A single glutamate sits on a loop in the middle of this site, and several residues of the starting nanobody gathered around it. It belongs to the target, CbI, a LysR-family regulator of the alkanesulfonate utilization operon from Pseudomonadota, and the sequence used may cover just one domain. All the structures here are models, and every verdict on binding is a prediction drawn from them, with nothing measured.

Target sequence: MNFQQLKIIREAARQDYNLTEVANMLYTSQSGVSRHIRELEEELGIEIFIRRGKRLLGMTEPGKALLSIAERILNEASNVRRLADLFTNDASGVLTIATPPYSGALQPAAGH

Starting nanobody: QVQLQESGGGLVQAGGSLRLSCAASGTISSLNAMGWYRQAPGKEREFVATILGSGSTVYADSVKGRFTISRDNAKNTVYLQMNSLKPEDTAVYYCAVSKLRYAVSDENYDYWGQGTQVTVSS

Backbone model:
């Protein structure tokens, strides 16, 4: 399971299950989006989206529950980035005790 | 591999009952979703009912309250009790097994039986 898969789940719900639009919004291919969904379903052992042929029609009950959890995970991931910004952009509000000289926990590159 | 054999189909009067059985052989787990689909002539195959790995059941709206799915894990057999049958229930009924623990779309069912005919006369 990875953040890209969770972003795809959230974006599918936002784009009325149109995977071409999901791919456009996430700057990737439709086939890549479809593969990520299948891989996550196989890993979790659950069908996330209701299908008719290649079309997604909506979410299963476990899919709706997963969406709720995915939104919380992604919001917390966004909070991690905001935390890093606070400590790297707070030079004017100096807390001499707030920025340990050797802390790797606030390295901006670790957010990739 | 998994092989599925349906039985219990036949001709019945409207308002009557039938019980379908599906015996599974081969490598199968009680955690696999097992279910029933049906196909009437000239129509697409449609979902009827599934029993999930958890033991929970899911039904199509058209059969809720009339049909009951159950499973005997010791025999690897799934049953569909069909009550209050209507002419609209006339179809070939297929048993299916998914590699997933939760599945309701036929694209996520991996093994299929040959089908058993159910005909409901008015």
């Amino acid at each position: 399971m990875n953040f890209q898969q969770l972003k795809i789940i959230r974006e599918a719900a936002r784009q009325d299950y149109n995977l071409t639009e999901v791919a456009n919004m996430l700057y990737t291919s439709q086939s890549g989006v479809s593969r990520h969904i299948r891989e996550l379903e196989e890993e979790l052992g659950i069908e996330i989206f209701i299908r008719r042929g290649k079309r997604l029609l909506g979410m299963t009950e476990p899919g709706k529950a997963l969406l709720s959890i995915a939104e919380r995970i992604l919001n917390e991931a966004s909070n991690v980035r905001r935390l890093a910004d606070l400590f790297t952009n707070d030079a004017s509000g100096v807390l001499t005790i707030a920025t340990p000289p050797y802390s790797g926990a606030l390295q901006p590159a670790a957010g990739h | 591999q998994v092989q599925l054999q349906e039985s219990g189909g036949g001709l019945v009067q409207a308002g009557g009952s039938l019980r379908l059985s599906c015996a599974a052989s081969g490598t199968i787990s009680s955690l696999n979703a097992m279910g029933w689909y049906r196909q009437a002539p000239g129509k697409e195959r449609e979902f009827v009912a599934t029993i999930l790995g958890s033991g929970s059941t899911v039904y199509a709206d058209s059969v809720k309250g009339r049909f009951t799915i159950s499973r005997d894990n010791a025999k690897n057999t799934v049953y569909l009790q069909m009550n209050s049958l209507k002419p609209e229930d006339t179809a070939v009924y297929y048993c299916a097994v998914s590699k997933l623990r939760y599945a309701v779309s036929d694209e996520n069912y991996d093994y299929w039986g040959q089908g058993t005919q159910v005909t409901v006369s008015s």

That glutamate is E47, numbering each chain sequentially rather than by an antibody scheme. The nanobody's CDR3 loop ran along the target from G45 to E47, and also reached T60, P62, R51 and G53. Outside CDR3, the binder's framework residue E44 formed a salt bridge with the target's R52. Every change below was in the binder's CDR3 and was made on the baseline, the best design up to that point.

The first design, L100I, altered a leucine that rested against the target's G45 and E47. The modelled interface deteriorated sharply, and the nanobody could no longer be placed reliably. Isoleucine is just as greasy but branches closer to the backbone, so side-chain shape probably mattered here.

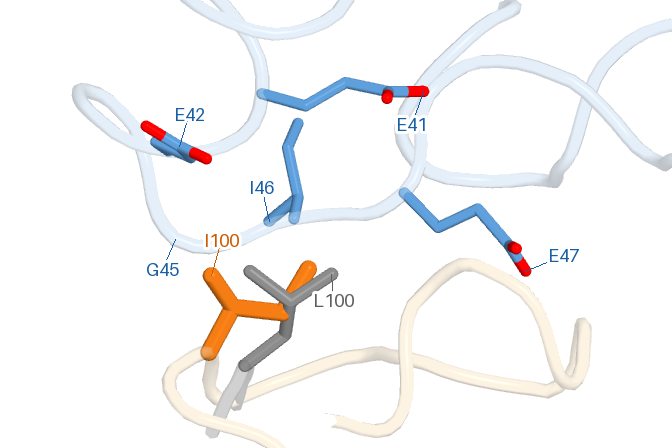
L100I beside the target's G45 and E47, with the old side chain gray, the new one orange and target residues blue. Throughout, dashed lines are the polar contacts of just the one model drawn; the discussion ignores those that don't recur across predictions.

D106E lengthened an aspartate that had no lasting contact with the target. This design outperformed the start in silico and became the baseline. The glutamate made no consistent contact either, so the interface offered no explanation for the gain.

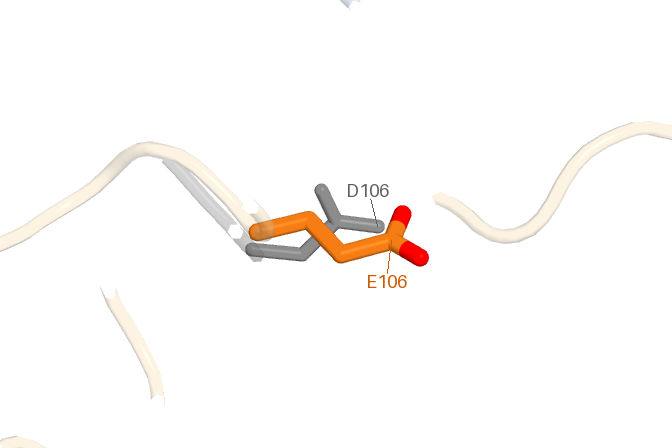
D106E, with no target residue near enough to be drawn.

Y102D replaced a well-connected tyrosine. Its backbone hydrogen-bonded to the backbones of the target's G45 and E47, and it lay against I46, T60 and P62. The change was expected to reduce affinity greatly, and no dependable binding pose emerged. Aspartate offers little nonpolar surface to such a patch, and its charge may have been unwelcome near E47.

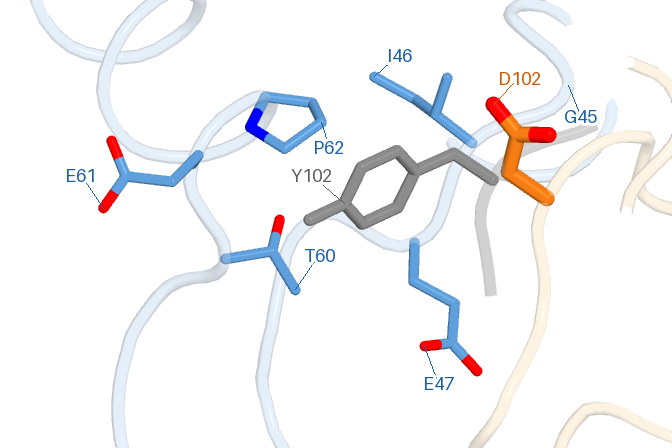
Y102D with the target's G45, I46, E47, T60 and P62.

R101H came next. In the baseline, the arginine made a hydrogen bond to the backbone of the target's L44 and a backbone-to-backbone bond with G45. Predicted affinity stayed about level, and the baseline stood. Histidine kept the G45 bond and lost the one to L44, which suggested that the latter added little.

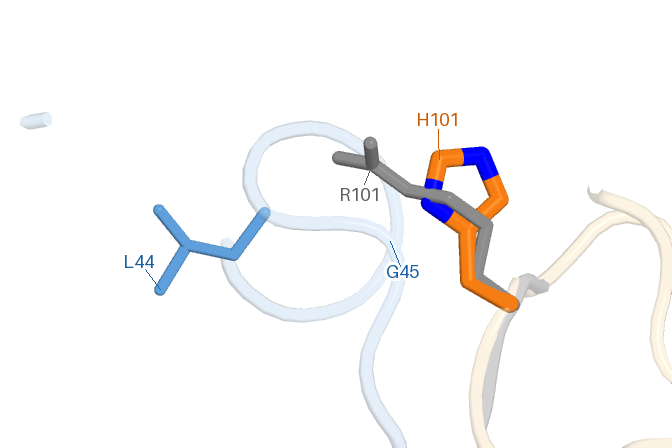
R101H next to the target's L44 and G45.

V104R put a long, charged side chain in place of a valine that hydrogen-bonded to the target's E47 through its backbone. The result was a large predicted loss. That bond survived, so the contacts did not account for the drop. The arginine gained no salt bridge, despite having a glutamate close by.

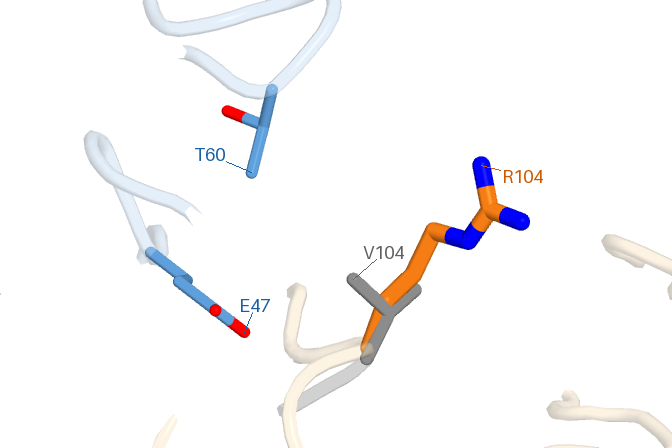
V104R near the target's E47 and T60.

A103S added a hydroxyl to an alanine that only grazed the target's E47. It was computed to be highly unfavorable, and the model could not settle on a pose. So faint a contact hardly explains that, though a polar group might have disturbed the shape of the loop.

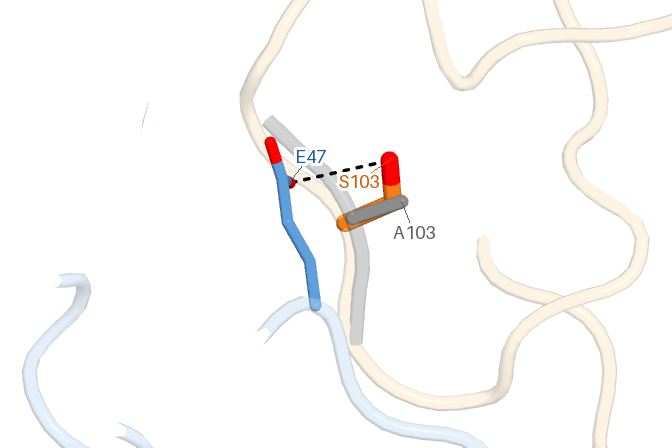
A103S alongside the target's E47.

S105N changed a serine that linked two target residues. It hydrogen-bonded to E47 through both backbone and side chain, bonded to the backbone of R51, and nestled against that arginine. The design underperformed badly in silico, leaving the nanobody's position uncertain. Asparagine can also form hydrogen bonds, but its longer reach probably did not match the spacing of these partners.

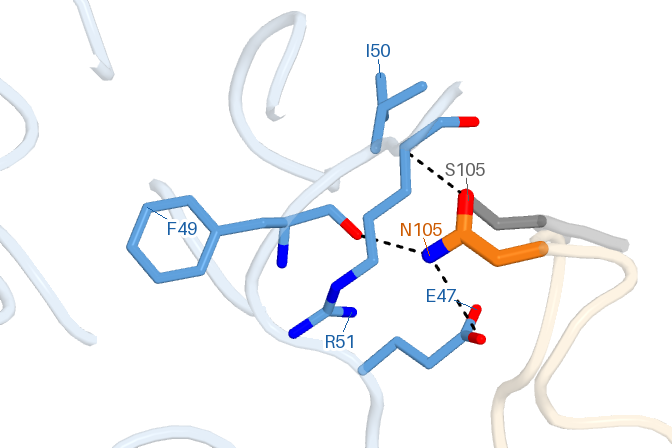
S105N among the target's E47, F49, I50 and R51.

R101Y tried an aromatic ring in place of the arginine that bonded to the backbones of the target's L44 and G45. It brought neither a clear predicted gain nor a loss, and was not kept. Tyrosine preserved the backbone bond with G45 and also leaned on that residue. With three different side chains performing alike, position 101 appeared to work mainly through its main chain.

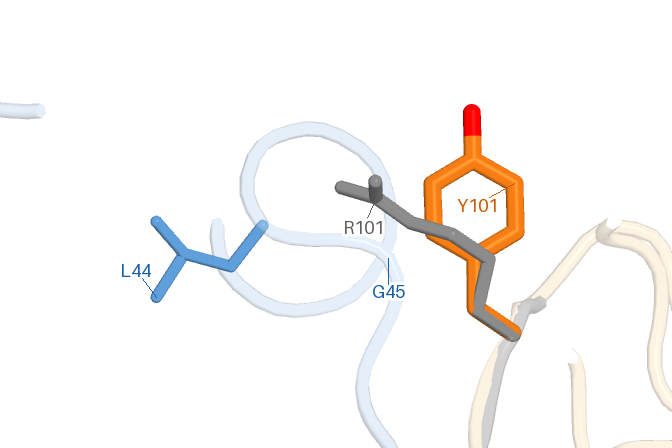
R101Y next to the target's L44 and G45.

V104S made the valine smaller and polar, at the spot where the binder's backbone bonded to the target's E47. The modelled interface deteriorated severely, with no trustworthy pose. Both serine and arginine could still supply that backbone bond in principle, so valine's compact, nonpolar side chain may have helped to hold the loop in shape.

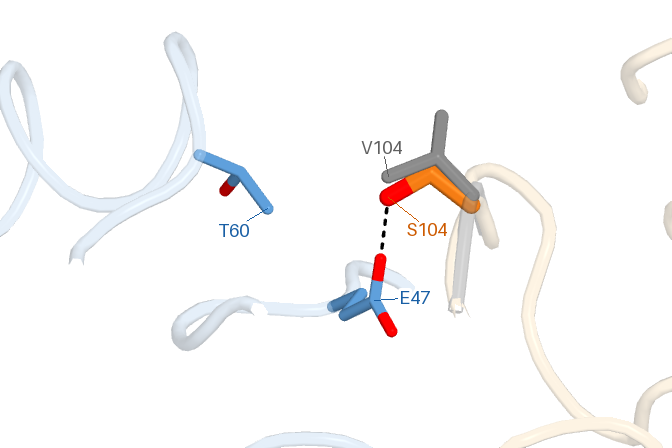
V104S near the target's E47 and T60.

Y102H swapped the tyrosine lying on the target's I46, T60 and P62 for another aromatic residue. A steep predicted loss followed, and the complex had no reliable arrangement. Having a ring was apparently not enough, perhaps because histidine's is smaller and more polar.

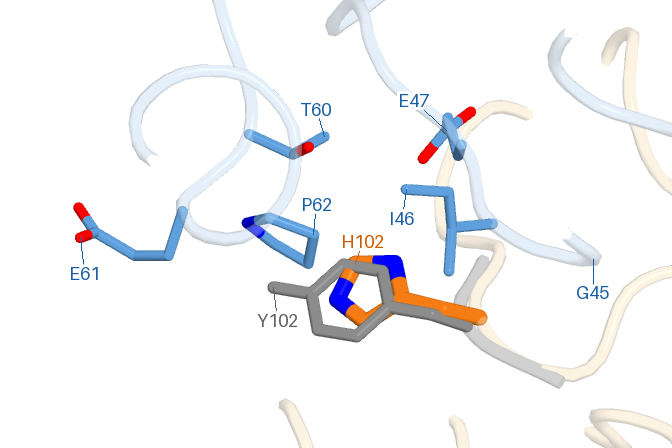
Y102H with the target's I46, T60 and P62.

Y102L offered the same three target residues a purely nonpolar side chain. This too was computed to be strongly unfavorable, and the nanobody found no convincing placement. Hydrophobicity alone did not seem to replace the fit of tyrosine's broad, flat ring.

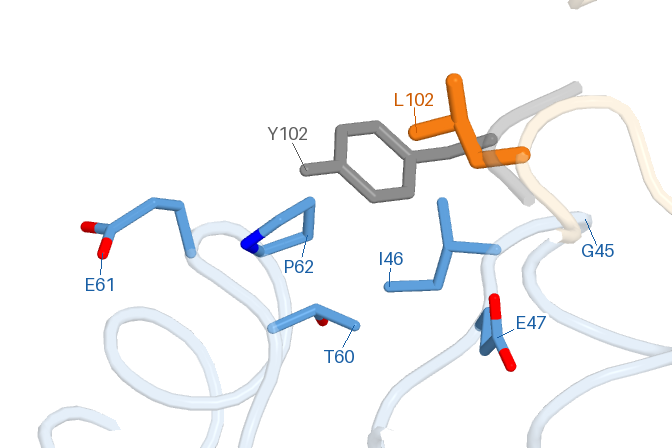
Y102L with the target's I46, T60 and P62.

L100Q introduced a polar amide where leucine pressed on the target's G45 and E47. It was expected to reduce affinity substantially, and again the pose was unresolved. Glycine has no side chain, so it leaves a stretch of backbone open for a neighbor to cover. The glutamine and isoleucine results together suggested that doing so took both leucine's shape and its nonpolar character.

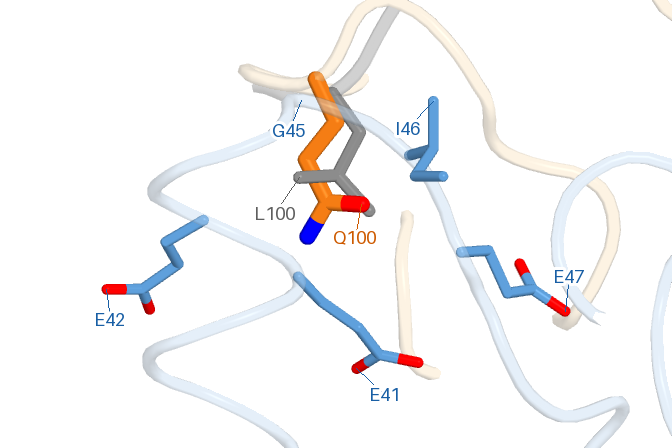
L100Q laid onto the earlier design's pose, beside the target's G45 and E47.

S105G removed the side chain of the serine that bridged the target's E47 and R51. The design fell far short of the baseline in silico and lacked a dependable pose. Glycine has no hydroxyl to bond with and makes a loop more flexible, and either could have loosened the grip.

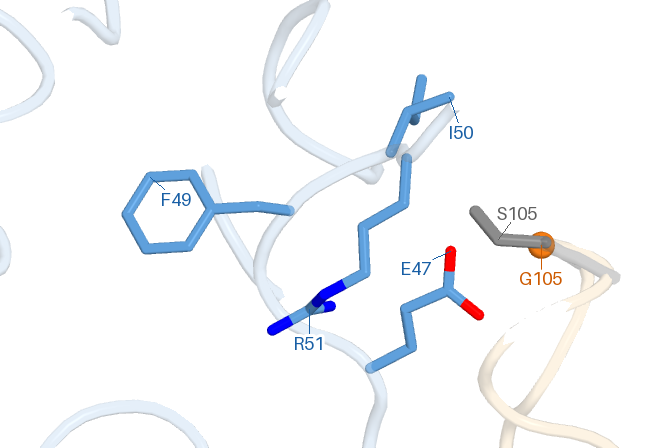
S105G laid onto the earlier design's pose, with the target's E47 and R51.

S105R put a positive charge at that same bridge between E47 and R51. The predicted loss was large, and no clear binding mode remained. Arginine might in principle pair with E47, but it was probably too bulky for the space, and it brought like charge toward the target's R51.

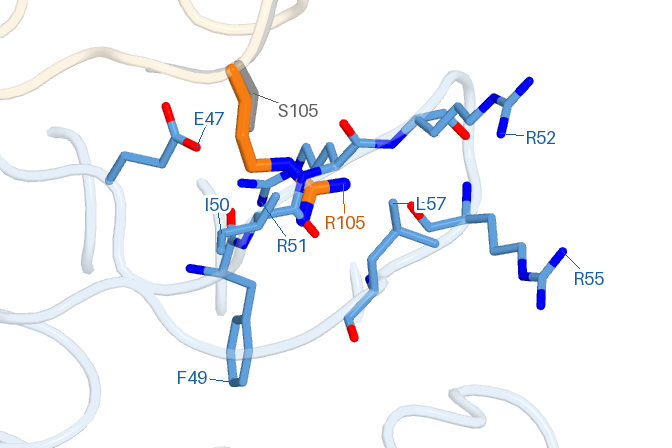
S105R laid onto the earlier design's pose, with the target's E47, R51, R52 and R55.

S105D tested the opposite charge on the serine bonded to E47 and R51. The modelled interface again deteriorated drastically, without a credible pose. Aspartate cannot normally donate a side-chain hydrogen bond and would be expected to repel E47. All four replacements lacked serine's short hydroxyl, the likeliest common cause.

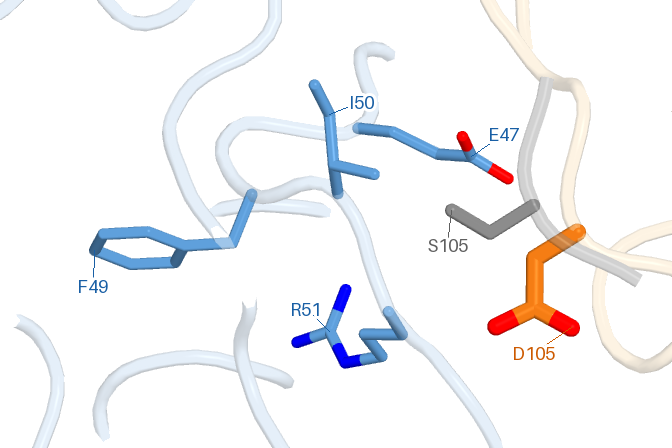
S105D among the target's E47, F49, I50 and R51.

N108R replaced an asparagine that hydrogen-bonded to the target's E47 and sat against it. The change was expected to enhance affinity, and it joined D106E in the baseline. Arginine gave up the hydrogen bond but stayed in contact with E47, added contact with R51, and reached a salt bridge with E41 on a target helix. It also came near the target's positively charged R38 and R51, a cost that the new ion pair and packing seemed to outweigh.

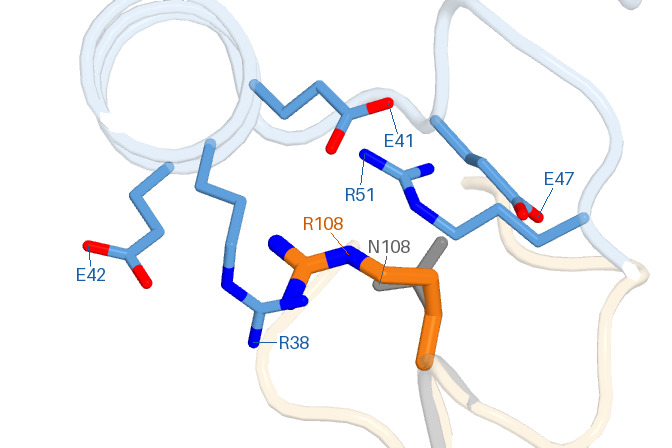
N108R with the target's R38, E41, E47 and R51.

Y102I placed a branched, nonpolar residue where tyrosine covered the target's I46, T60 and P62. It underperformed the new baseline in silico and was dropped. Isoleucine retained both backbone bonds and the packing on I46 and P62, but lost T60, which may explain the decline. Elsewhere, the binder's L100 picked up contact with E41, and its R108 a salt bridge with E42. This design held a pose where the leucine version had not, but it also carried N108R, so the two were not directly comparable.

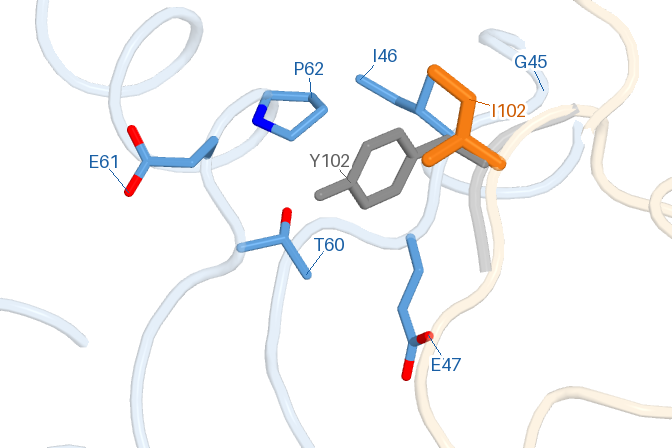
Y102I with the target's I46, T60 and P62.

V104P put proline in place of the valine whose backbone bonded to the target's E47. It was computed to be unfavorable, and the baseline stayed as it was. Proline packed against E47 and T60, and the binder's L100 gained contact with E41, but the backbone bond disappeared. Proline has no amide hydrogen to donate, and the added packing apparently could not make up for that.

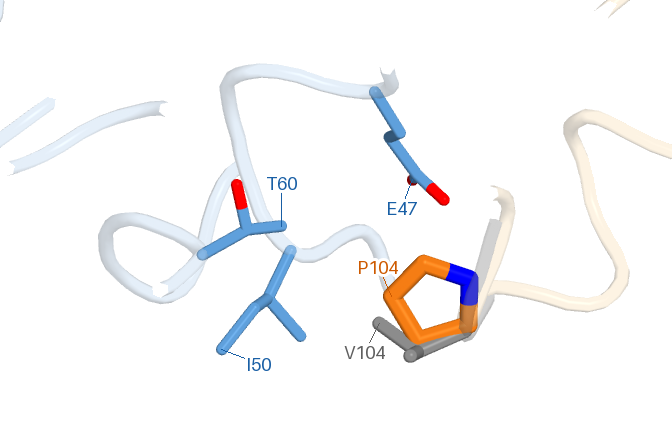
V104P near the target's E47, I50 and T60.

The best design overall carried D106E and N108R. Together they gave a large predicted gain over the start, with moderate confidence in the modelled interface.

Final nanobody: QVQLQESGGGLVQAGGSLRLSCAASGTISSLNAMGWYRQAPGKEREFVATILGSGSTVYADSVKGRFTISRDNAKNTVYLQMNSLKPEDTAVYYCAVSKLRYAVSEERYDYWGQGTQVTVSS

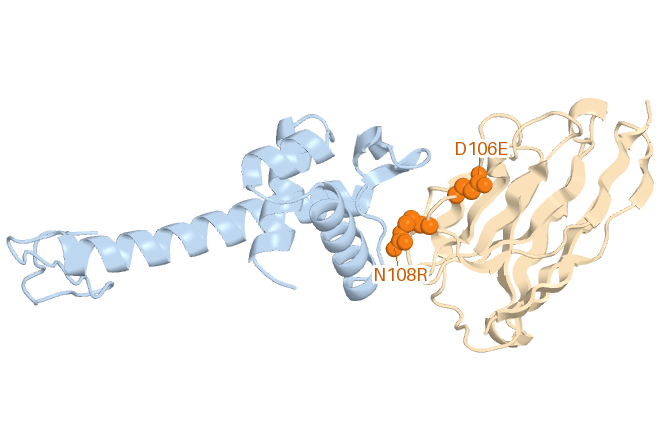
The whole final complex, with the target pale blue, the binder pale orange and the side chains that differ from the start as orange spheres.

For this target, the predictions favored a CDR3 that paired its backbone with G45 and E47 through binder positions 101 and 102, and bonded to E47 again from 104 and 105. They favored leucine at 100 over the target's G45, tyrosine at 102 across I46, T60 and P62, and serine at 105 between E47 and R51, with alanine at 103 and valine at 104 completing the run. Further along, the binder's E107 lay against R51, R52 and G53 but was never varied. Arginine at 108 was preferred for its apparent reach to E41, and glutamate at 106 for reasons the contacts did not reveal. Position 101 accepted arginine, histidine or tyrosine.

The models argued against smaller side chains at 102, polar ones at 100, 103 and 104, proline at 104, and losing the hydroxyl at 105. Even swaps as mild as L100I and A103S brought large predicted losses, so the room for improvement appeared to lie just beyond the closely fitted core of the loop.